User: The target is a type II toxin-antitoxin system VapC family toxin from Salinibacter sp.

Target sequence: MKLLLDTYTLIYALARPDDLKEPAQTELADPENEVFFTPANVWEIEIKVSIGKLERPATDVVRAAQSSFTELLISSAHAATAGQLPMHHRDPFDRVIIAQGQEEGCTIVTPDDKFPLYDVDVIDG

Starting minibinder sequence: SYEEKFALIKELAENGQYEEALIKSAELLYEMDEDGSYSDEEFNQVEKYFFALFVALDNGDKEPLEEVIEENS

Modelled complex:
């Protein structure tokens, strides 16, 4: 499977992997799975920290993610798809992640109960 | 106000200040969501800027941003 991590799951996978739920732990540990992160994860951290909505993680998430996972680059197609998504979820970074999952055929690993409302496969993170 | 914040985002984007425009658009989208009184259309107008700015900053493709600016000029 191609796994795409949401920002919460990425931070925990890198810093506190044992705190992830069992489905996420199992699939992230499976060597047959390809694990992706996205520039949307990085931008979400930086912007939410800058506006006071997230405490900066102690882990250097960018460096650790580049070492551990594959970066799934953002395209204009991903942005266009994100703009057309139903308004079940209004977090713009999560809407990009959903769009990437749809366009690239990824299963999204996330604890967020709004992700399953979209046409994308989800693993509880 | 919403009108003033969105006008600033448009100005920043038109002036090539993409990172500041992206940050301001994210802030406005979060504020609009927390308020809860904005329509999907009002939200989507700001969100189009956010996505176009994100693409321009992340991969250098400015075409989506140019289209959004043209639609709003």
């Amino acid at each position: 499977m191609k796994l795409l991590l949401d920002t919460y799951t990425l931070i925990y996978a890198l810093a506190r992997p044992d705190d992830l739920k069992e489905p996420a732990q199992t699939e992230l540990a499976d060597p047959e799975n390809e694990v992706f992160f996205t520039p949307a994860n990085v931008w979400e951290i930086e912007i939410k920290v800058s506006i006071g909505k997230l405490e900066r993680p102690a882990t250097d998430v960018v460096r650790a993610a580049q070492s551990s996972f594959t970066e799934l680059l953002i395209s204009s197609a991903h942005a266009a798809t994100a703009g057309q998504l139903p308004m079940h979820h209004r977090d713009p970074f999560d809407r990009v992640i959903i769009a990437q999952g749809q366009e690239e055929g990824c299963t999204i690993v996330t604890p967020d109960d709004k992700f399953p409302l979209y046409d994308v496969d989800v693993i509880d993170g | 106000s919403y009108e003033e914040k969105f006008a600033l985002i448009k100005e920043l984007a038109e002036n090539g200040q993409y990172e500041e425009a992206l940050i301001k658009s994210a802030e406005l989208l979060y504020e609009m969501d927390e308020d809860g009184s904005y329509s999907d259309e009002e939200f989507n107008q700001v969100e189009k800027y956010f996505f176009a700015l994100f693409v321009a900053l992340d991969n250098g493709d400015k075409e989506p941003l140019e289209e959004v600016i043209e639609e709003n000029s």

Model: All structures and binding effects here are computed by modelling and scoring the interfaces, not measured.

User: The first variant changes binder Asn44 to Arg and Lys48 to Gln, both in helix 3. Asn44 hydrogen-bonds to the backbone of target Gly83, while Lys48 has no stable partner. What happens?

Model: The pair is predicted to strengthen binding and becomes the template. Arg44 keeps that bond, adds one to the backbone of target Leu85 and lies against Met87. Reaching this loop may outweigh the like charge of nearby target Arg95. Gln48 makes no lasting contact, though its role is not isolated.

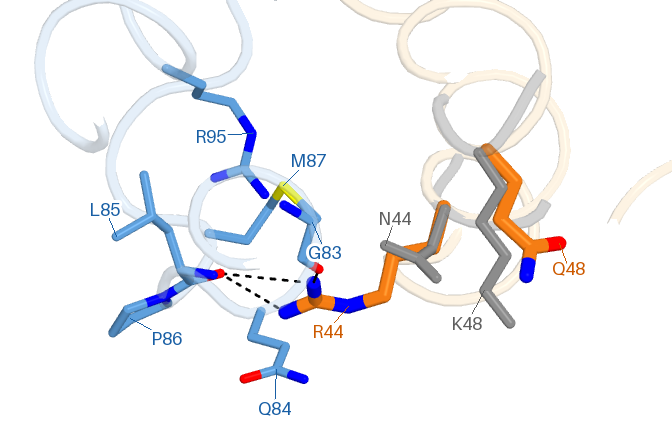
Asn44 to Arg and Lys48 to Gln, with target Gly83, Leu85, Met87 and Arg95; old side chains are gray, new ones orange and target residues blue. Only one of the repeated predictions is pictured each time, with dashes for its possible hydrogen bonds; the text counts only contacts that most of the models share.

User: What about Ile23 to Val with Phe50 to Tyr? Binder Ile23, in helix 2, touches target Ile47, and Phe50, in helix 3, rests on target Pro92 and Phe93.

Model: This variant is far inferior by the score. Val23 still meets target Ile47. Tyr50 hydrogen-bonds to the backbone of target Pro92 and trades Phe93 for Val96. A hydroxyl may suit this hydrophobic patch poorly, but either mutation could be responsible.

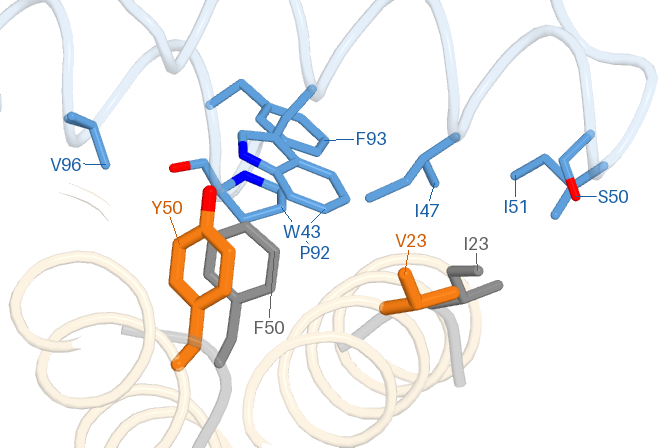
Phe50 to Tyr and Ile23 to Val, with target Ile47, Pro92, Phe93 and Val96.

User: Next are Phe51 to Ser and Pro64 to Tyr. Binder Phe51 covers target Ala82, Gly83, Pro92 and Val96, while Pro64, in helix 4, grazes target Ser76.

Model: Together they are expected to enhance affinity, so both join the template. Ser51 touches target Ala79, Tyr64 settles on Ser76, and binder Val55 and Asp58 gain contact with target Ile74. Removing one ring may let helix 3 sit differently while the new ring extends the interface.

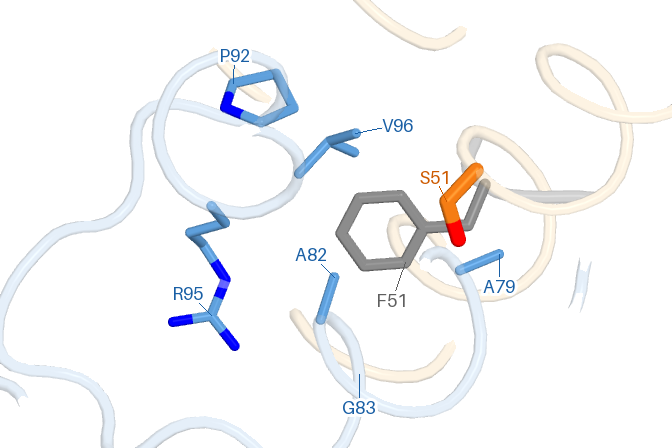
Phe51 to Ser, with target Ala79, Ala82, Gly83, Pro92 and Val96.

User: And Arg44 to Leu with Ser51 to Ala? Binder Arg44 bonds to the backbone of target Gly83 and Leu85 and touches Met87; Ser51 meets target Ala79.

Model: Predicted binding weakens. Ala51 keeps target Ala79 and Leu44 keeps Met87, but leucine's side chain cannot donate hydrogen bonds, which is the likely cost.

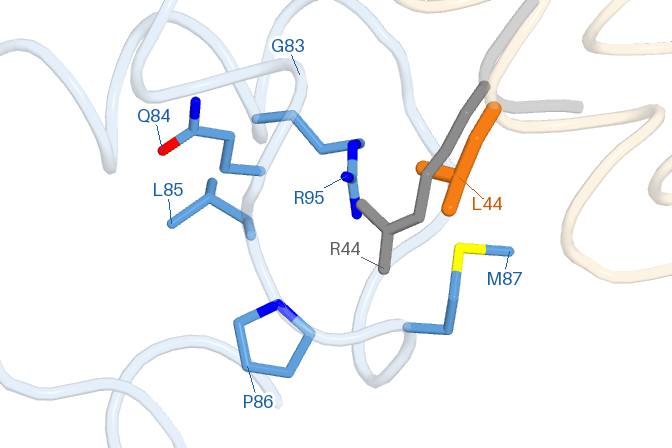
Arg44 to Leu, with target Gly83, Leu85 and Met87.

User: How about Ile23 to Val with Leu29 to Ala? These helix 2 residues touch target Ile47 and Pro92, respectively.

Model: The score is about unchanged, and the template stays. Val23 only brushes target Ile51, while Ala29 still reaches Pro92. Neither position seems to need its full bulk, which points to Tyr50 as the earlier problem.

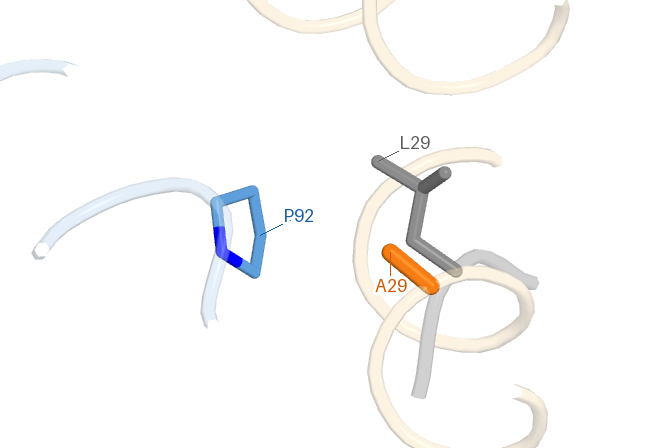
Leu29 to Ala, with target Pro92.

User: Consider Phe43 to His and Phe54 to Trp, in helix 3. Binder Phe43 lies on target Met87 and Arg90, and Phe54 sits among target Pro39, Ala40, Trp43 and Ile74.

Model: A large reduction in affinity is expected. His43 keeps its partners and bonds to the backbone of target Arg90. Trp54 leaves target Pro39 and reaches Phe93 and Val96, while binder Tyr30 and Asp33 lose target Pro92 and Arg90. The larger ring may displace helix 2, or histidine may be too polar.

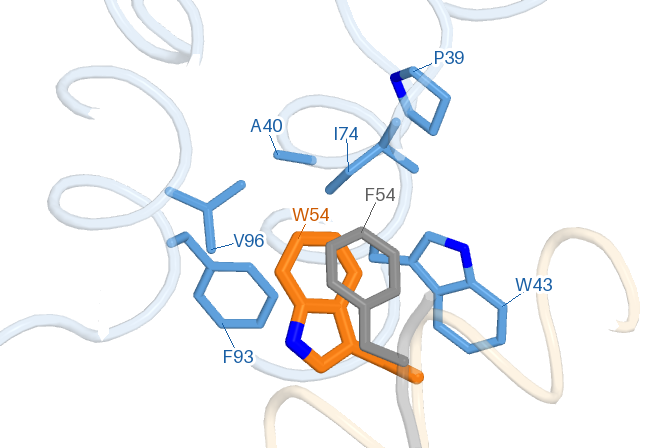
Phe54 to Trp, with target Pro39, Ala40, Trp43, Ile74, Phe93 and Val96.

User: What if Phe43 to Tyr comes with Val55 to Ala? Binder Phe43 contacts target Met87 and Arg90, and Val55 contacts target Ile74 and Ser75.

Model: These are predicted to weaken binding greatly. Tyr43 adds a bond to the backbone of target Arg90, Ala55 retains only Ile74, and binder Asp58 loses its hydrogen bond to target Trp43. Both polar rings at binder position 43 accompany large losses, though neither is tested alone.

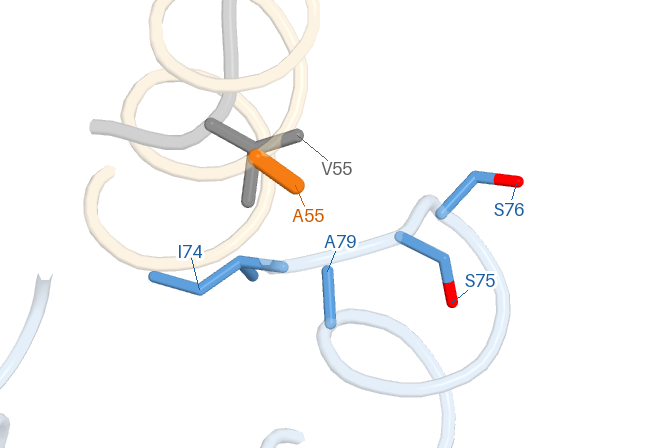
Val55 to Ala, with target Ile74, Ser75, Ser76 and Ala79.

User: Now take Leu29 to Ser and Asp40 to Ser. Binder Leu29 touches target Pro92; Asp40, in helix 3, touches target Met87 and forms a salt bridge with Arg90.

Model: By the score, the result is much inferior. Ser29 keeps target Pro92 and bonds to the Arg90 backbone. Ser40 keeps Met87, but the salt bridge disappears, as do binder Arg44's bonds to the target. Since alanine is tolerated at 29, the lost charge is a plausible cause, although serine's polarity there could also matter.

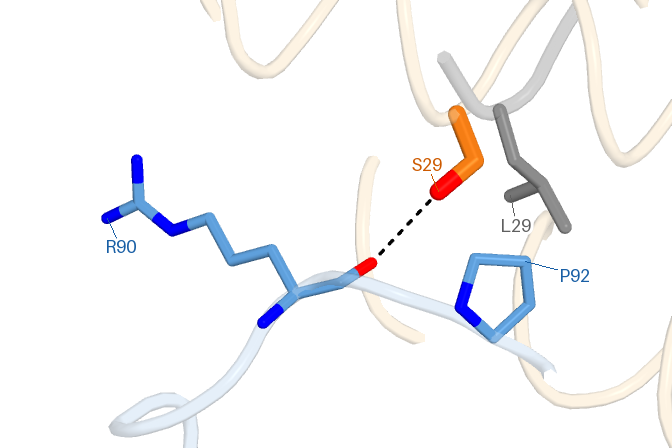
Leu29 to Ser, with target Arg90 and Pro92.

User: What do Ile23 to Trp and Arg44 to Val do? Binder Ile23 meets target Ile47, and Arg44 engages target Gly83, Leu85 and Met87.

Model: Expected affinity falls sharply, and the modelled pose is too uncertain to assign new contacts. Tryptophan might crowd the interface, and valine lacks arginine's reach and hydrogen-bond donors, but these are guesses from chemistry.

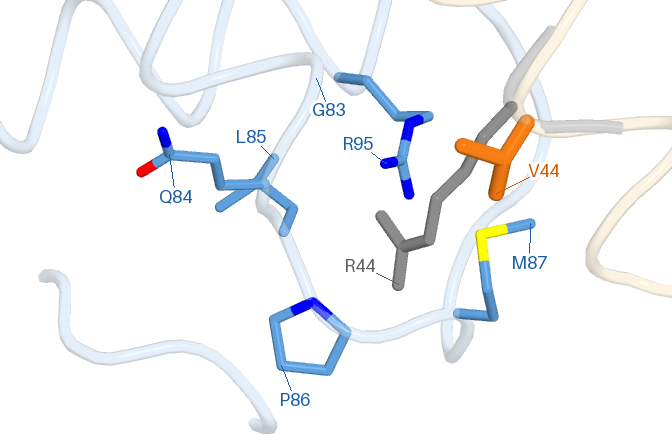
Arg44 to Val, with target Gly83, Leu85 and Met87.

User: Then Glu47 to Phe with Glu63 to Ser? Binder Glu47, in helix 3, forms a salt bridge with target Arg95; Glu63, in helix 4, has no regular partner.

Model: This variant is superior by the score and becomes the template. Phe47 spreads over target Ala82, Gly83, Pro92 and Arg95, much of the patch binder Phe51 once covered, and binder Tyr64 gains target Ala79. Burying that surface plausibly outweighs the salt bridge. Ser63 remains unpartnered, though it could contribute indirectly.

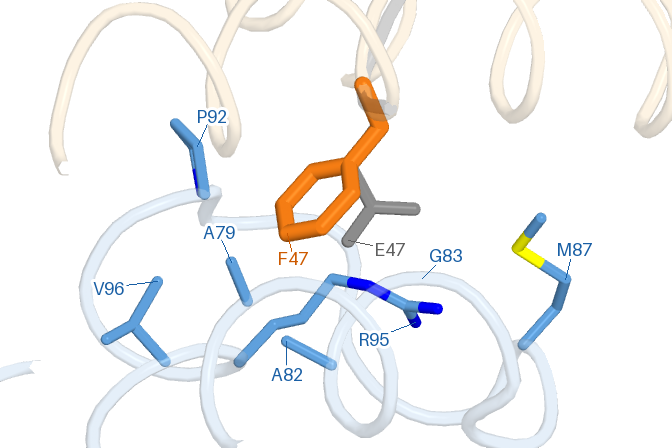
Glu47 to Phe, with target Ala82, Gly83, Pro92 and Arg95.

User: How do Glu27 to Ile and Phe54 to Leu fare? Binder Glu27, in helix 2, touches target Ile51; Phe54 contacts target Pro39, Ala40, Trp43, Ile74 and Val96.

Model: Predicted binding is roughly the same, so neither is kept. Ile27 stays on target Ile51. Leu54 gives up target Pro39 and Ala40 but holds Trp43, Ile74 and Val96. A medium hydrophobic side chain may suffice here, unless Ile27 offsets a loss.

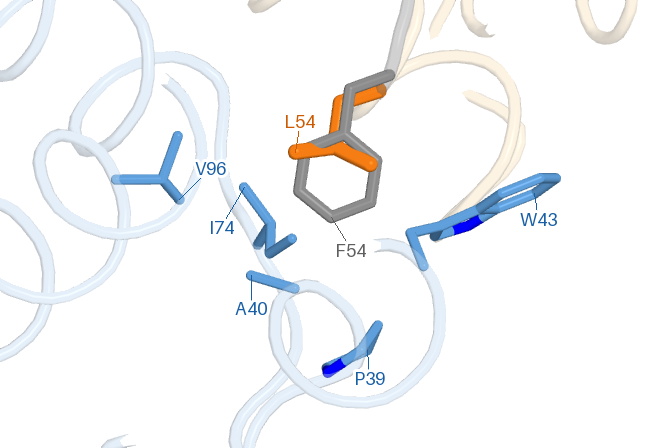
Phe54 to Leu, with target Pro39, Ala40, Trp43, Ile74 and Val96.

User: What about Asp33 to Ala with Ser51 to Ala? Binder Asp33, in helix 2, leans on target Arg90, and Ser51 on target Ala79.

Model: Little change in affinity is expected, and the template stands. Ala33 hardly reaches target Arg90, while Ala51 keeps Ala79. Neither polar group appears essential, which supports blaming Leu44 for the earlier loss with Ala51.

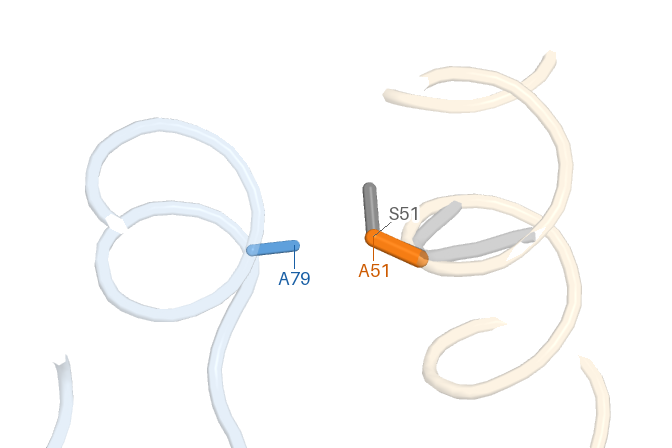
Ser51 to Ala, with target Ala79.

User: Next come Phe54 to Ser and Tyr64 to Trp. Binder Phe54 fills the patch around target Trp43, Ile74 and Val96; Tyr64 covers target Ser76, Ala79 and Ala80.

Model: The prediction is much weaker binding. Ser54 only skims target Ile74, and Trp64 loses Ala79. Unlike leucine, serine leaves the hydrophobic patch largely bare, probably the main cost.

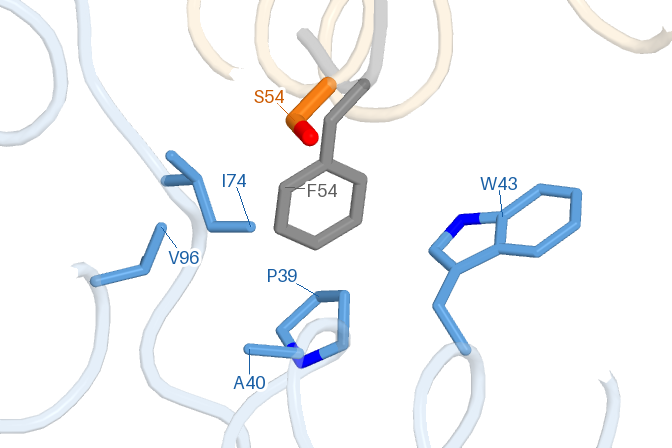
Phe54 to Ser, with target Pro39, Ala40, Trp43, Ile74 and Val96.

User: And Tyr30 to His with Val55 to His? Binder Tyr30, in helix 2, spans target Lys48, Ile51, Lys53 and Pro92; Val55 touches target Ser75 and Ser76.

Model: The variant is markedly inferior by the score. His30 retains only target Pro92. His55 adds a bond to the Ser76 backbone, but binder Asp58 loses its bond to target Trp43 and its contact with Ile74. The shorter ring at 30 and extra bulk at 55 may both hurt.

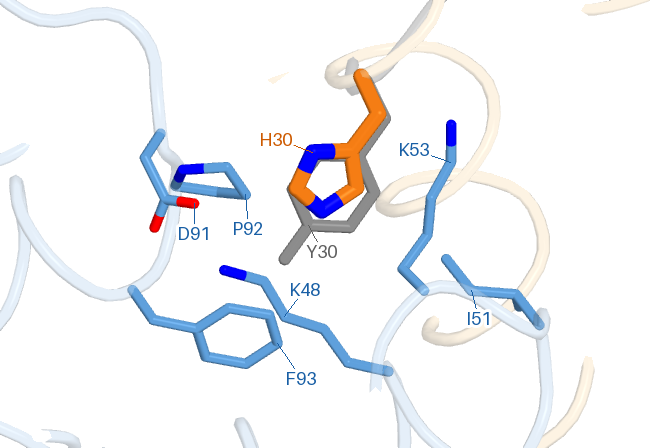
Tyr30 to His, with target Lys48, Ile51, Lys53 and Pro92.

User: Suppose the mutations are Arg44 to Gly and Asp58 to Gly. Binder Arg44 holds target Gly83, Leu85 and Met87; Asp58 touches target Pro39 and Ile74 and bonds to Trp43.

Model: They are expected to reduce affinity. Gly44 scarcely meets target Met87, and Gly58 has no consistent contact. Helix 3 loses hydrogen bonds toward both ends, and glycine's flexibility may also loosen it.

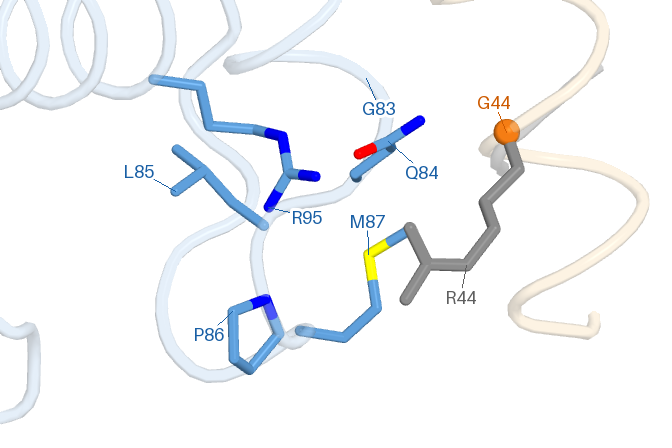
Arg44 to Gly, with target Gly83, Leu85 and Met87.

User: What of Ala26 to Pro with Phe47 to Tyr? Binder Ala26, in helix 2, grazes target Ile47; Phe47 covers target Ala82, Gly83, Pro92 and Arg95.

Model: Binding is predicted to weaken. Pro26 contacts target Ile47 and Phe93, and Tyr47 keeps its partners while bonding to the Pro92 backbone. These gains do not explain the decline, though binder Asp58 loses its bond to target Trp43. Proline may strain the helix, or the hydroxyl may be costly to bury.

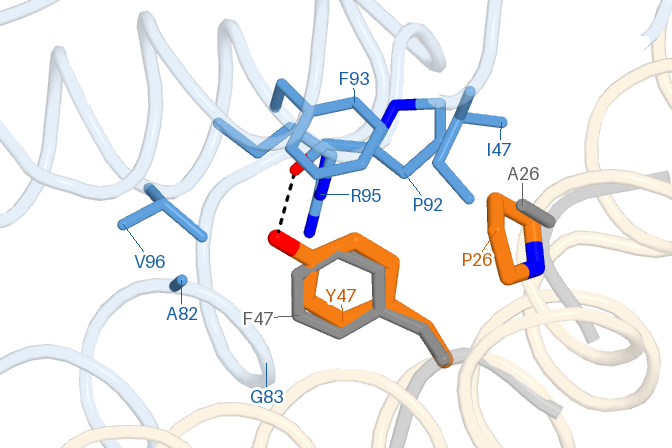
Phe47 to Tyr and Ala26 to Pro, with target Ile47, Ala82, Gly83, Pro92, Phe93 and Arg95.

User: How about Phe50 to Tyr with Val55 to Arg? Binder Phe50 rests on target Pro92 and Phe93, and Val55 on target Ser75 and Ser76.

Model: Expected affinity drops steeply. Both keep their partners, and Tyr50 and Arg55 bond to the backbone of target Pro92 and Ile74, respectively. However, binder Phe54 loses target Val96, and Asp58 loses its hold on Trp43 and Ile74. Tyr50 again looks suspect, though Arg55 may crowd its neighbors.

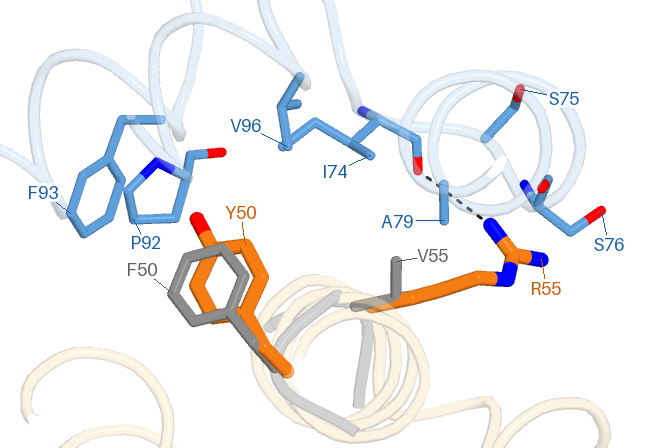
Phe50 to Tyr and Val55 to Arg, with target Ile74, Ser75, Ser76, Pro92 and Phe93.

User: Which design is best overall?

Model: The template carrying Arg44, Phe47, Gln48, Ser51, Ser63 and Tyr64 is far superior to the start by the score, with a confidently modelled interface.

Its sequence: SYEEKFALIKELAENGQYEEALIKSAELLYEMDEDGSYSDEEFRQVFQYFSALFVALDNGDKSYLEEVIEENS

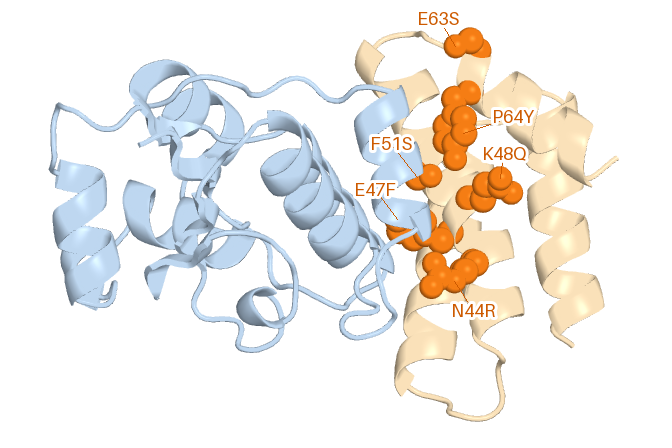
The final complex, with the target pale blue, the binder pale orange and side chains that differ from the start as orange spheres.

User: What does this target want from a binder?

Model: The predictions favor a hydrophobic face on helix 3: Phe43 against target Met87 and Arg90, Phe47 over Ala82 and Gly83, Phe50 on Pro92 and Phe93, and phenylalanine or perhaps leucine at 54 against Trp43, Ile74 and Val96. They also favor a small residue at binder position 51 and Val55 beside target Ser75, flanked by Tyr30 near target Ile51 and Tyr64 near Ser76.

The preferred polar anchors are binder Asp40 for target Arg90, Arg44 for the Gly83 and Leu85 backbone, and Asp58 for Trp43. Binder positions 23, 27, 29 and 33 tolerate some changes.

With mutations always paired, individual blame remains an inference, but the predictions disfavor polar rings at binder positions 43, 47 and 50, serine or tryptophan at 54, bulky polar residues at 55, and glycine or proline within these helices. A new backbone hydrogen bond does not by itself mean stronger predicted binding.